Sequence variants of a minibinder against a bacterial DUF2164 domain-containing protein

Target, a DUF2164 domain-containing protein from Bacteria: MHPQTRIKLSDEPRQRILDELVKLYHTEFDEELSAFQAERILEFFLRALGPPVYNQAIADAKAYVAARIEDLDAEFYEPEDRQ

Starting minibinder: MSKKEIIDQFLKELREFSDKKVSEIYKEYEKQVEESGLSKEEVEKIKKHLKIFERLNKLIIGSRIDELGEYLYSQ

Modelled complex:
């Protein structure tokens, strides 16, 4: 069995996200999540649902950055004997 | 442009690009739910959860981009 890598969050961003989650459930479902319920939902999301979306978005962002770097290389390219 | 301005612009573009990609994925999930054969009431409840999770994905990615920014500023 392989351990599953989870997205890691620093304490301060983590707390902001928990607060937002509580607000969203109140707004959308008229439900008041306890602190522990919000933590359980966030932990589930970080383990199961978030990583595939996160990884795809980051992979696409990396491709975007790489393309910009290649544009710069083409602009400053100096000819060599082999390409 | 100063180093800070260059990094700020890069982080802004990265965040905008990432947010668009997350939105695209969740729009596809919404389509799948709408085409699922579930009742309108069930579909609407699931779509509300998807919007919460979409927001959550964007916040988490934004937090990671902020961490990248802290690293870049320190270099």
């Amino acid at each position: 069995m392989h351990p599953q890598t989870r997205i890691k969050l620093s304490d301060e961003p983590r707390q902001r996200i928990l607060d937002e989650l509580v607000k969203l459930y109140h707004t959308e479902f008229d439900e008041e999540l306890s602190a522990f319920q919000a933590e359980r939902i966030l932990e589930f999301f970080l383990r199961a649902l978030g990583p595939p979306v996160y990884n795809q978005a980051i992979a696409d962002a990396k491709a975007y950055v790489a393309a910009r770097i290649e544009d710069l290389d083409a602009e400053f390219y100096e000819p060599e004997d082999r390409q | 442009m100063s180093k800070k301005e260059i990094i700020d612009q890069f982080l802004k573009e990265l965040r905008e690009f990432s947010d668009k990609k997350v939105s695209e994925i969740y729009k596809e999930y919404e389509k799948q739910v709408e085409e699922s054969g579930l009742s309108k009431e069930e579909v609407e409840k699931i779509k509300k959860h998807l919007k919460i999770f979409e927001r959550l994905n964007k916040l988490i990615i934004g937090s990671r981009i902020d961490e990248l920014g802290e690293y870049l500023y320190s270099q």

All structures here are computed models of the target with the binder, and all binding outcomes are predictions drawn from them, not measurements.

1. Carrying K21->E and E67->V, the binder is predicted to be essentially unchanged in binding relative to the running best, the starting design. The replacements reverse a charge on binder helix 1 and remove one from helix 2. Neither sequence settles into a reliable position on the target, so there are no contacts to compare. The starting design is retained.

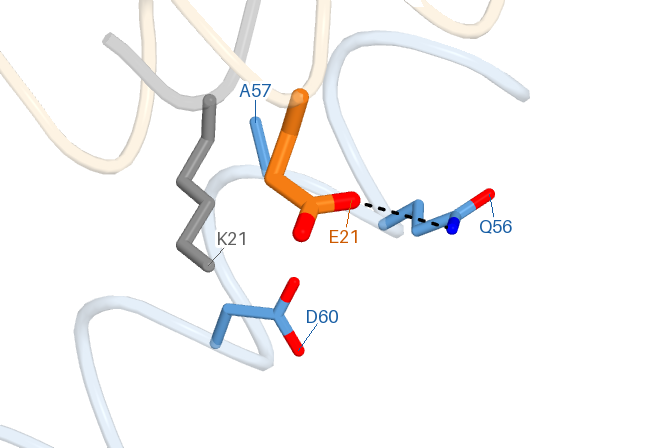
K21->E near target Q56, A57 and D60, with the old side chain in gray, the new one in orange and target residues in blue. Here and below, any dashes link polar atoms that lie close in one sampled model; the text follows the consensus of the predictions, so the two can differ.

2. The pair F10->I and N57->Q is predicted to leave the interaction with the target about as it is. Contacts can now be assigned: I10 on helix 1 grazes target V65 and I69, and Q57 on helix 2 rests against target F45 and V53. A polar amide may be a poor match for these nonpolar neighbors. Neither replacement is kept.

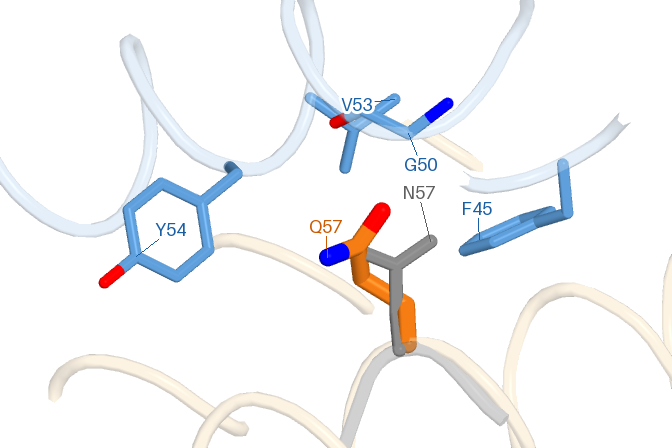
N57->Q with target F45, G50, V53 and Y54.

3. The variant with F53->H and N57->M is predicted to show much stronger binding than the running best. The model now has a defined pose, in which H53 lies against target F45 and M57 packs among target F45, G50, V53 and Y54. Methionine is flexible and nonpolar, and plausibly fills the space over the target's glycine without the cost of burying an amide. This variant alone cannot divide the credit between the replacements, and both are carried forward.

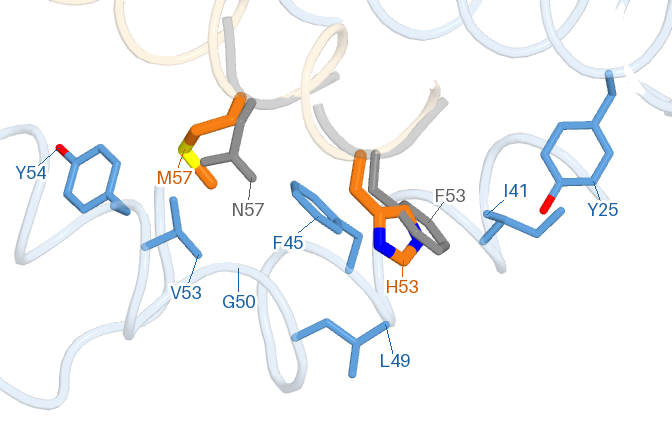
N57->M and F53->H with target Y25, I41, F45, L49, G50, V53 and Y54.

4. With L56->N and L59->Y installed, the design is expected to be an inferior binder. On helix 2, L56 packs against target L21 and F45, and L59 against target I17 and E20. In the variant the pose shifts, bringing N56 to target L9 and I17 and Y59 to target L9 and P13. Binder I52 loses target Y25, E28 and F29. New contacts, including a hydrogen bond from binder E13 to target Y64, apparently do not compensate for the displaced hydrophobic packing. Both leucines stay.

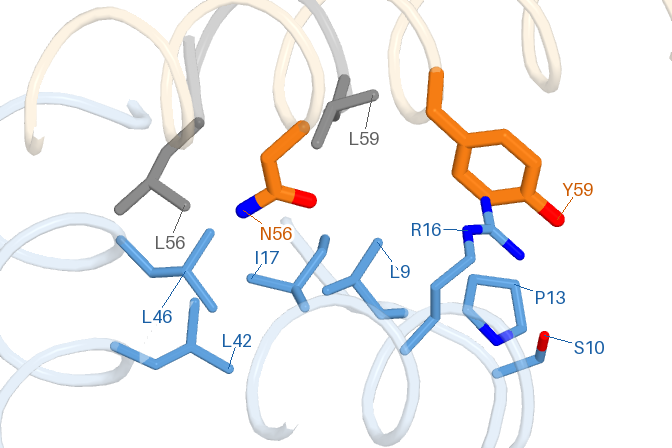
L56->N and L59->Y with target L9, S10, P13, R16, I17, L42 and L46.

5. Carrying I52->W and M57->W, the binder is predicted to be severely impaired relative to the running best. I52 normally nestles among target L24, Y25, E28 and F29, while M57 occupies the site around target G50. With the tryptophans, no reliable pose remains. One or both indole rings are probably too large for these sites, and the variant is discarded.

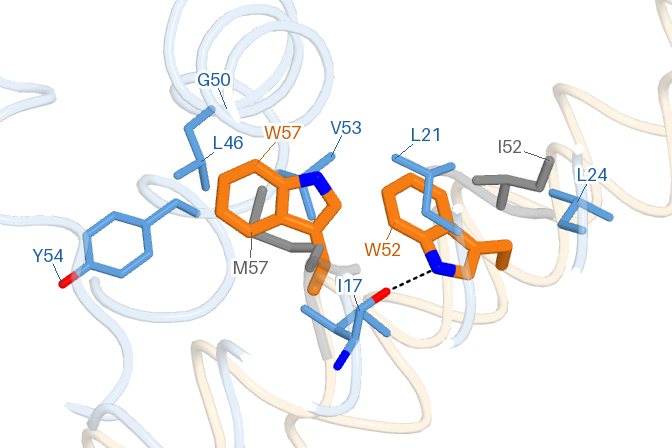
M57->W and I52->W with target I17, L21, L24, L46, G50, V53 and Y54.

6. In the prediction, I52->L with I60->L greatly weakens the interaction. In the running best, I60 on helix 2 packs against target L9, F45, L46 and Y54, and I52 holds the patch around target Y25. The variant again lacks a dependable pose. Leucine matches isoleucine in size and hydrophobicity but branches farther from the backbone, suggesting that shape matters at one or both positions. The isoleucines are retained.

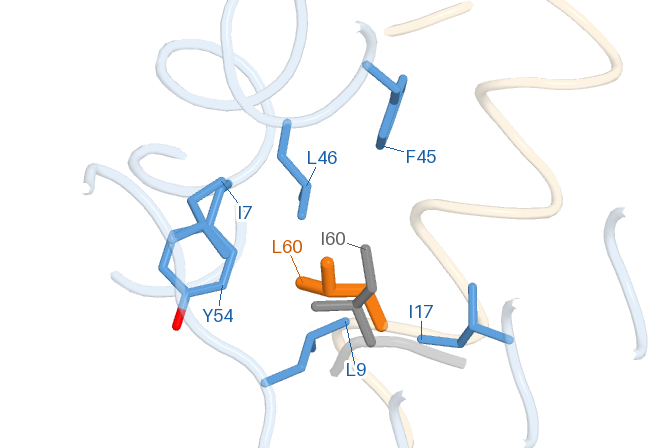
I60->L with target I7, L9, I17, F45, L46 and Y54.

7. The variant combining K45->Y and I61->L is expected to bind more strongly than the running best. Neither residue at binder position 45 makes a persistent target contact in these models. L61 meets target Y54, A57 and I58 just as I61 does, and binder I60 loses touch with target L46. The contacts do not explain the gain, although leucine may fit better or favor the helix. Both replacements enter the running best.

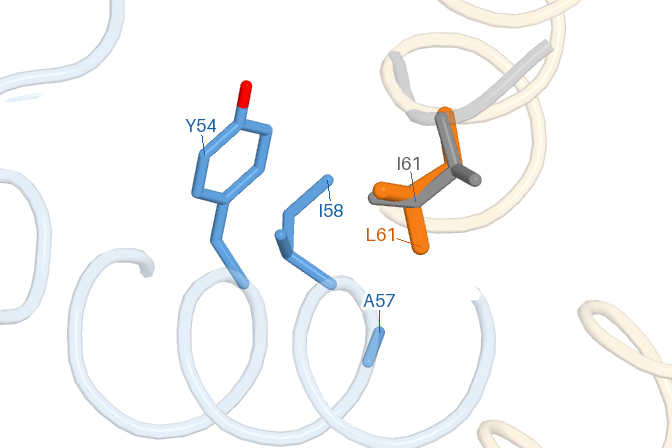
I61->L with target Y54, A57 and I58.

8. With R64->L installed, the design is expected to be a far inferior binder. R64, on helix 2, hydrogen-bonds to the backbone of target loop residue K8 and to target Y54, against which it also packs. Leucine keeps that packing but cannot form the hydrogen bonds, and binder L61 loses target I58. As the only replacement, it implicates the arginine directly, whose long reach and hydrogen-bond donors likely tie the loop and Y54 to the binder. R64 is kept.

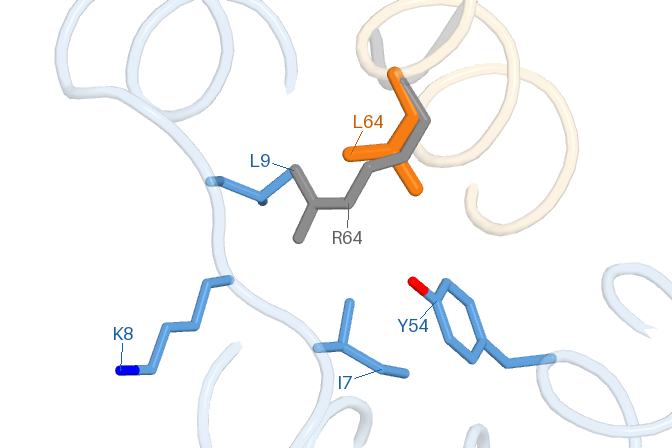
R64->L with target I7, K8, L9 and Y54.

9. Carrying E54->D, the binder is improved in predicted binding over the running best. The replacement shortens an acidic side chain on helix 2 while preserving its charge. Neither residue engages the target consistently, so contacts offer no explanation and the effect may be indirect. D54 is carried forward.

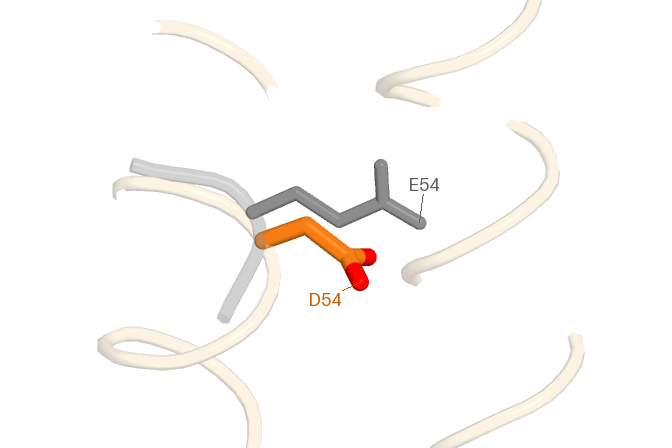
E54->D, with no target residue close enough to be drawn.

10. Together, L59->S and R64->G are predicted to weaken the interaction sharply. S59 still touches target I17 but, unlike leucine, not target E20. G64 gives up the arginine's hydrogen bonds and its packing on target Y54, and glycine may also loosen the helix. Since replacing R64 alone is already very costly, the serine's share is unknown. Neither is adopted.

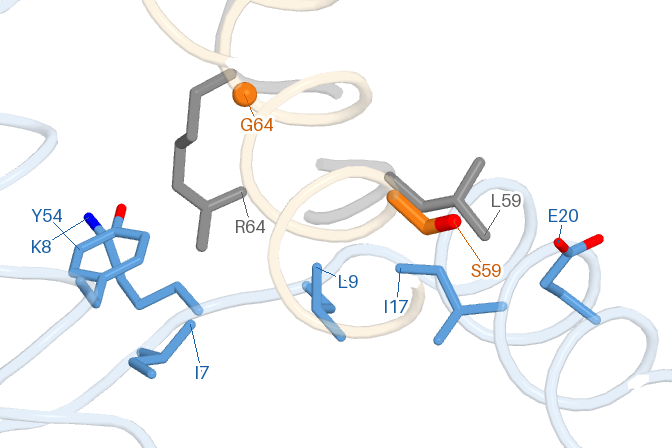
L59->S and R64->G with target I7, K8, L9, I17, E20 and Y54.

11. The variant with I25->F and R55->Y is predicted to show much weaker binding than the running best. On helix 1, F25 keeps the isoleucine's contact with target V53 but not with target Q56. On helix 2, Y55 still packs on target L24, but trades the arginine's salt bridge to target E20 for a neutral hydrogen bond and packing. Binder L14, Y29 and L61 also lose target Y64, V53 and I58, respectively. The lost charge pair and poorer seating of the helices could both contribute, and the variant is set aside.

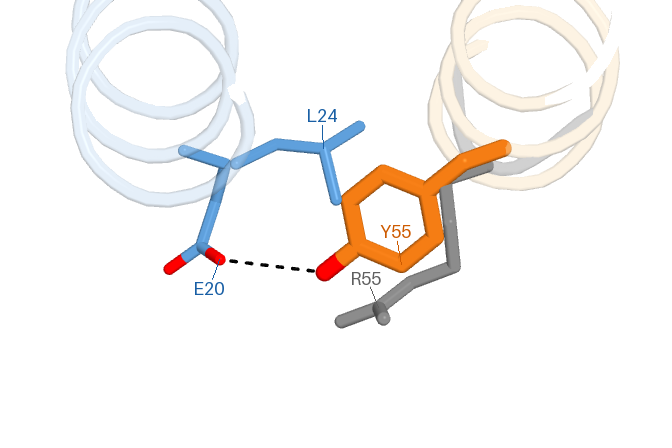
R55->Y with target E20 and L24.

12. With L59->S and R64->W installed, the design is expected to be a much poorer binder. S59 again reaches only target I17, and W64 finds no stable contact in place of those arginine makes with target K8 and Y54. Binder E67 gains a hydrogen bond to target S10, which is evidently not enough. Bulk appears to be no substitute for the arginine's hydrogen bonds, and the running best stands.

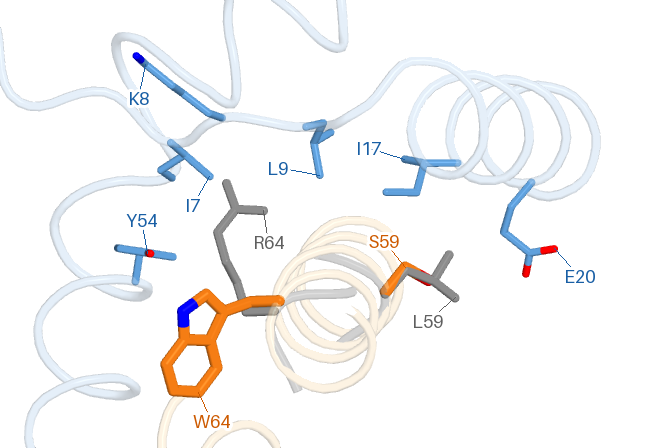
R64->W and L59->S with target I7, K8, L9, I17, E20 and Y54.

13. Carrying F17->N and K48->Y, the binder is predicted to be heavily impaired relative to the running best. F17 on helix 1 packs against target D60 and Y64. K48 on helix 2 lies along target E28 and F29 and hydrogen-bonds to the E28 backbone. The variant cannot be placed reliably on the target. Losing either the aromatic surface or the lysine's flexible donor could be responsible, and both original residues remain.

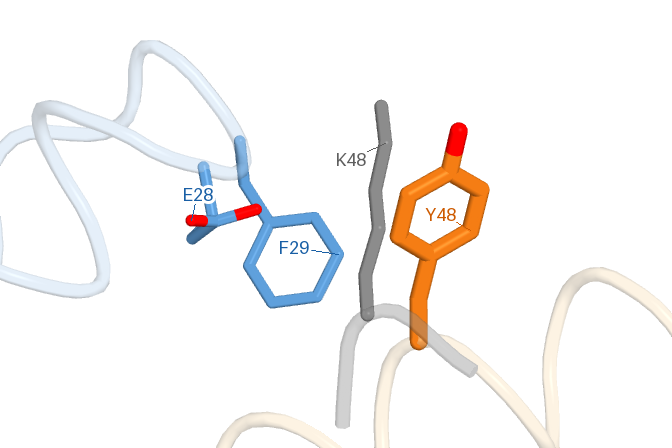
K48->Y with target E28 and F29.

14. The combination of S18->V and S63->L strengthens the modeled interaction. On helix 1, S18 has no lasting target contact, whereas V18 brushes target A61, and neighboring binder F17 now packs on A61 as well. On helix 2, L63 meets target P13 as serine does, but offers the proline ring a larger nonpolar surface. Better hydrophobic coverage at either site could account for the gain. Both replacements are carried forward.

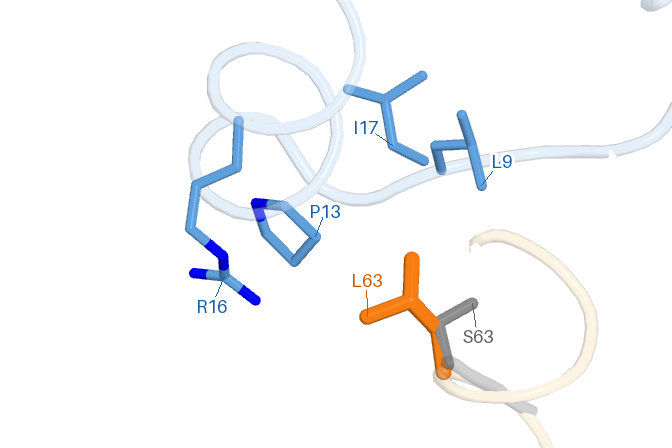
S63->L with target L9, P13, R16 and I17.

15. The variant with I6->A and H49->M is expected to bind on par with the running best. Binder position 6 stays clear of the target with either residue. M49 on helix 2 keeps the histidine's packing on target F29 but loses its hydrogen bond to target Y25. That bond therefore seems dispensable, or its loss is offset. Neither replacement is taken up.

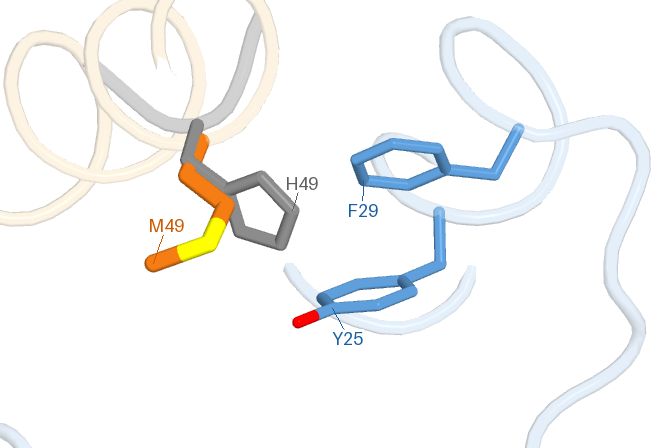
H49->M with target Y25 and F29.

16. With L14->T and L59->I installed, the design is expected to be an inferior binder. L14 on helix 1 packs against target A61 and Y64, while the smaller, more polar threonine only skims Y64. I59 preserves the contacts with target I17 and E20, and binder F10 picks up target R68. The thinner packing at position 14 is the more visible cause, but the altered branching at 59 cannot be excluded. Both leucines are kept.

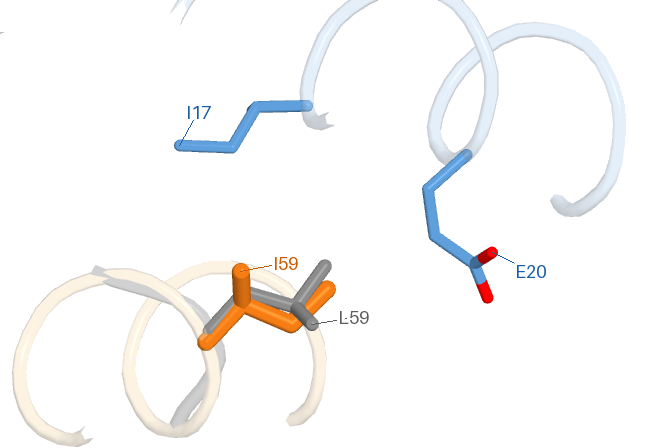
L59->I with target I17 and E20.

17. Carrying K3->R and I6->A, the binder shows about the same predicted binding as the running best. Both positions lie near the start of helix 1 and make no regular contact with the target before or after replacement, which fits the neutral result. The running best is unchanged.

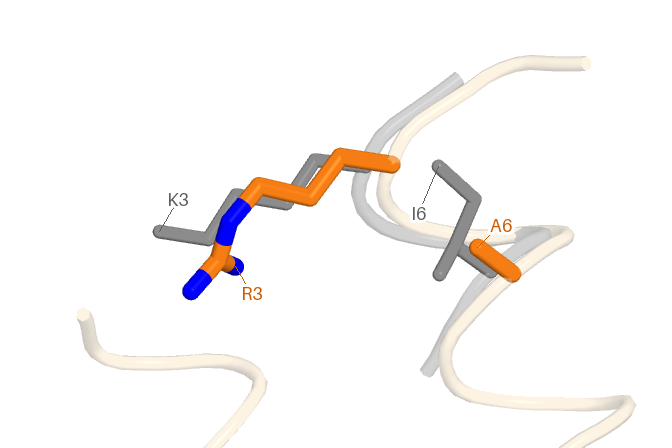
K3->R and I6->A, with no target residue close enough to be drawn.

18. The pair E13->I and R55->K is predicted to weaken the interaction greatly. On helix 1, I13 packs on target Y64, which glutamate only grazes. K55 retains the positive charge and the contact with target L24, but not the salt bridge to target E20. Both variants that replace R55 lose this bridge and fare much worse, suggesting that arginine's reach and geometry matter, although each includes another replacement. E13 and R55 stay.

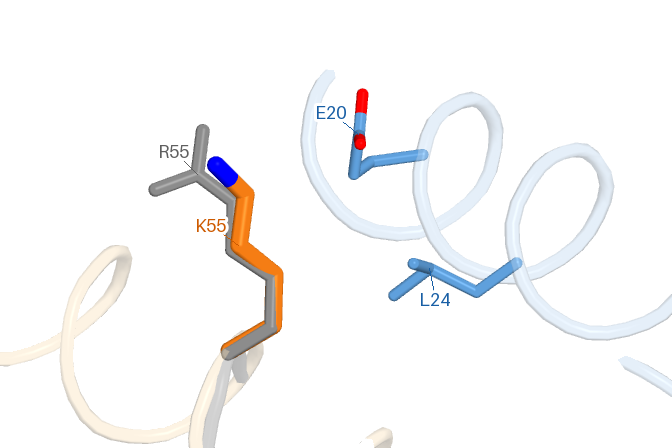
R55->K with target E20 and L24.

19. The H53->F variant is predicted to show weaker binding than the running best. Restoring the starting phenylalanine keeps the packing on target F45 and adds target L49, so lost contacts do not explain the decline. The smaller, more polar imidazole may simply sit more comfortably here. This single replacement shows that the models favor histidine in the present background, and H53 is retained.

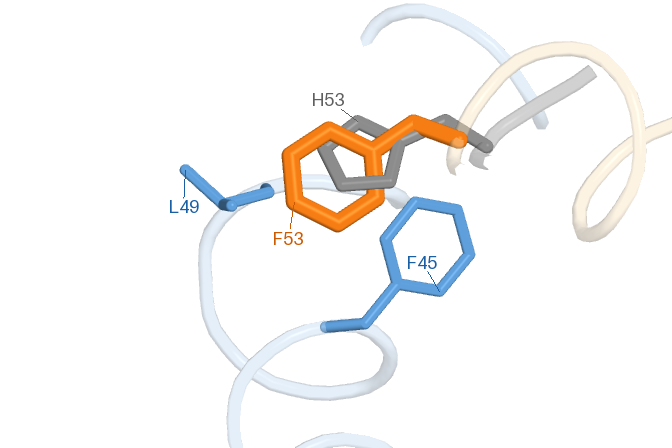
H53->F with target F45 and L49.

The best design overall is variant 14, which differs from the start by S18->V, K45->Y, F53->H, E54->D, N57->M, I61->L and S63->L. It has a confidently modeled interface and is predicted to bind far better than the starting design.

Final minibinder: MSKKEIIDQFLKELREFVDKKVSEIYKEYEKQVEESGLSKEEVEYIKKHLKIHDRLMKLILGLRIDELGEYLYSQ

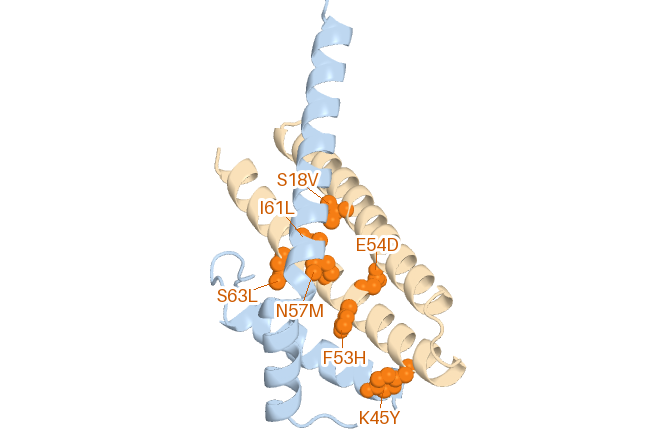
The final complex, with the target in pale blue, the binder in pale orange and side chains that differ from the start as orange spheres.

For this target, the predictions favor a closely fitted hydrophobic face on binder helix 2. I52 sits among target L24, Y25, E28 and F29, L56 against target L21 and F45, and L59 against target I17 and E20. M57, I60 and L61 surround target Y54, and L63 covers target P13. Medium-sized nonpolar side chains suit these positions, with histidine preferred to phenylalanine at 53. Binder helix 1 adds nonpolar packing from F10, L14 and F17 around target A61, Y64 and V65, and from I25, Y26 and Y29 on target V53.

Around this core, the models favor long basic side chains. The clearest case is binder R64, bonded to target Y54 and the K8 backbone. Binder R55 pairs with target E20, and K48 and K51 engage target E28, beside which Y45 rests on target F29 in the final model. Binder positions 3, 6 and 49 appear tolerant, and aspartate is preferred to glutamate at 54 for reasons the contacts do not reveal.

The predictions argue against replacing R64 and, on evidence from paired replacements, against losing the R55 salt bridge, putting polar residues at 14, 17, 56 or 59, or crowding 52 and 57 with tryptophan. Even exchanges between isoleucine and leucine in the core should not be assumed harmless.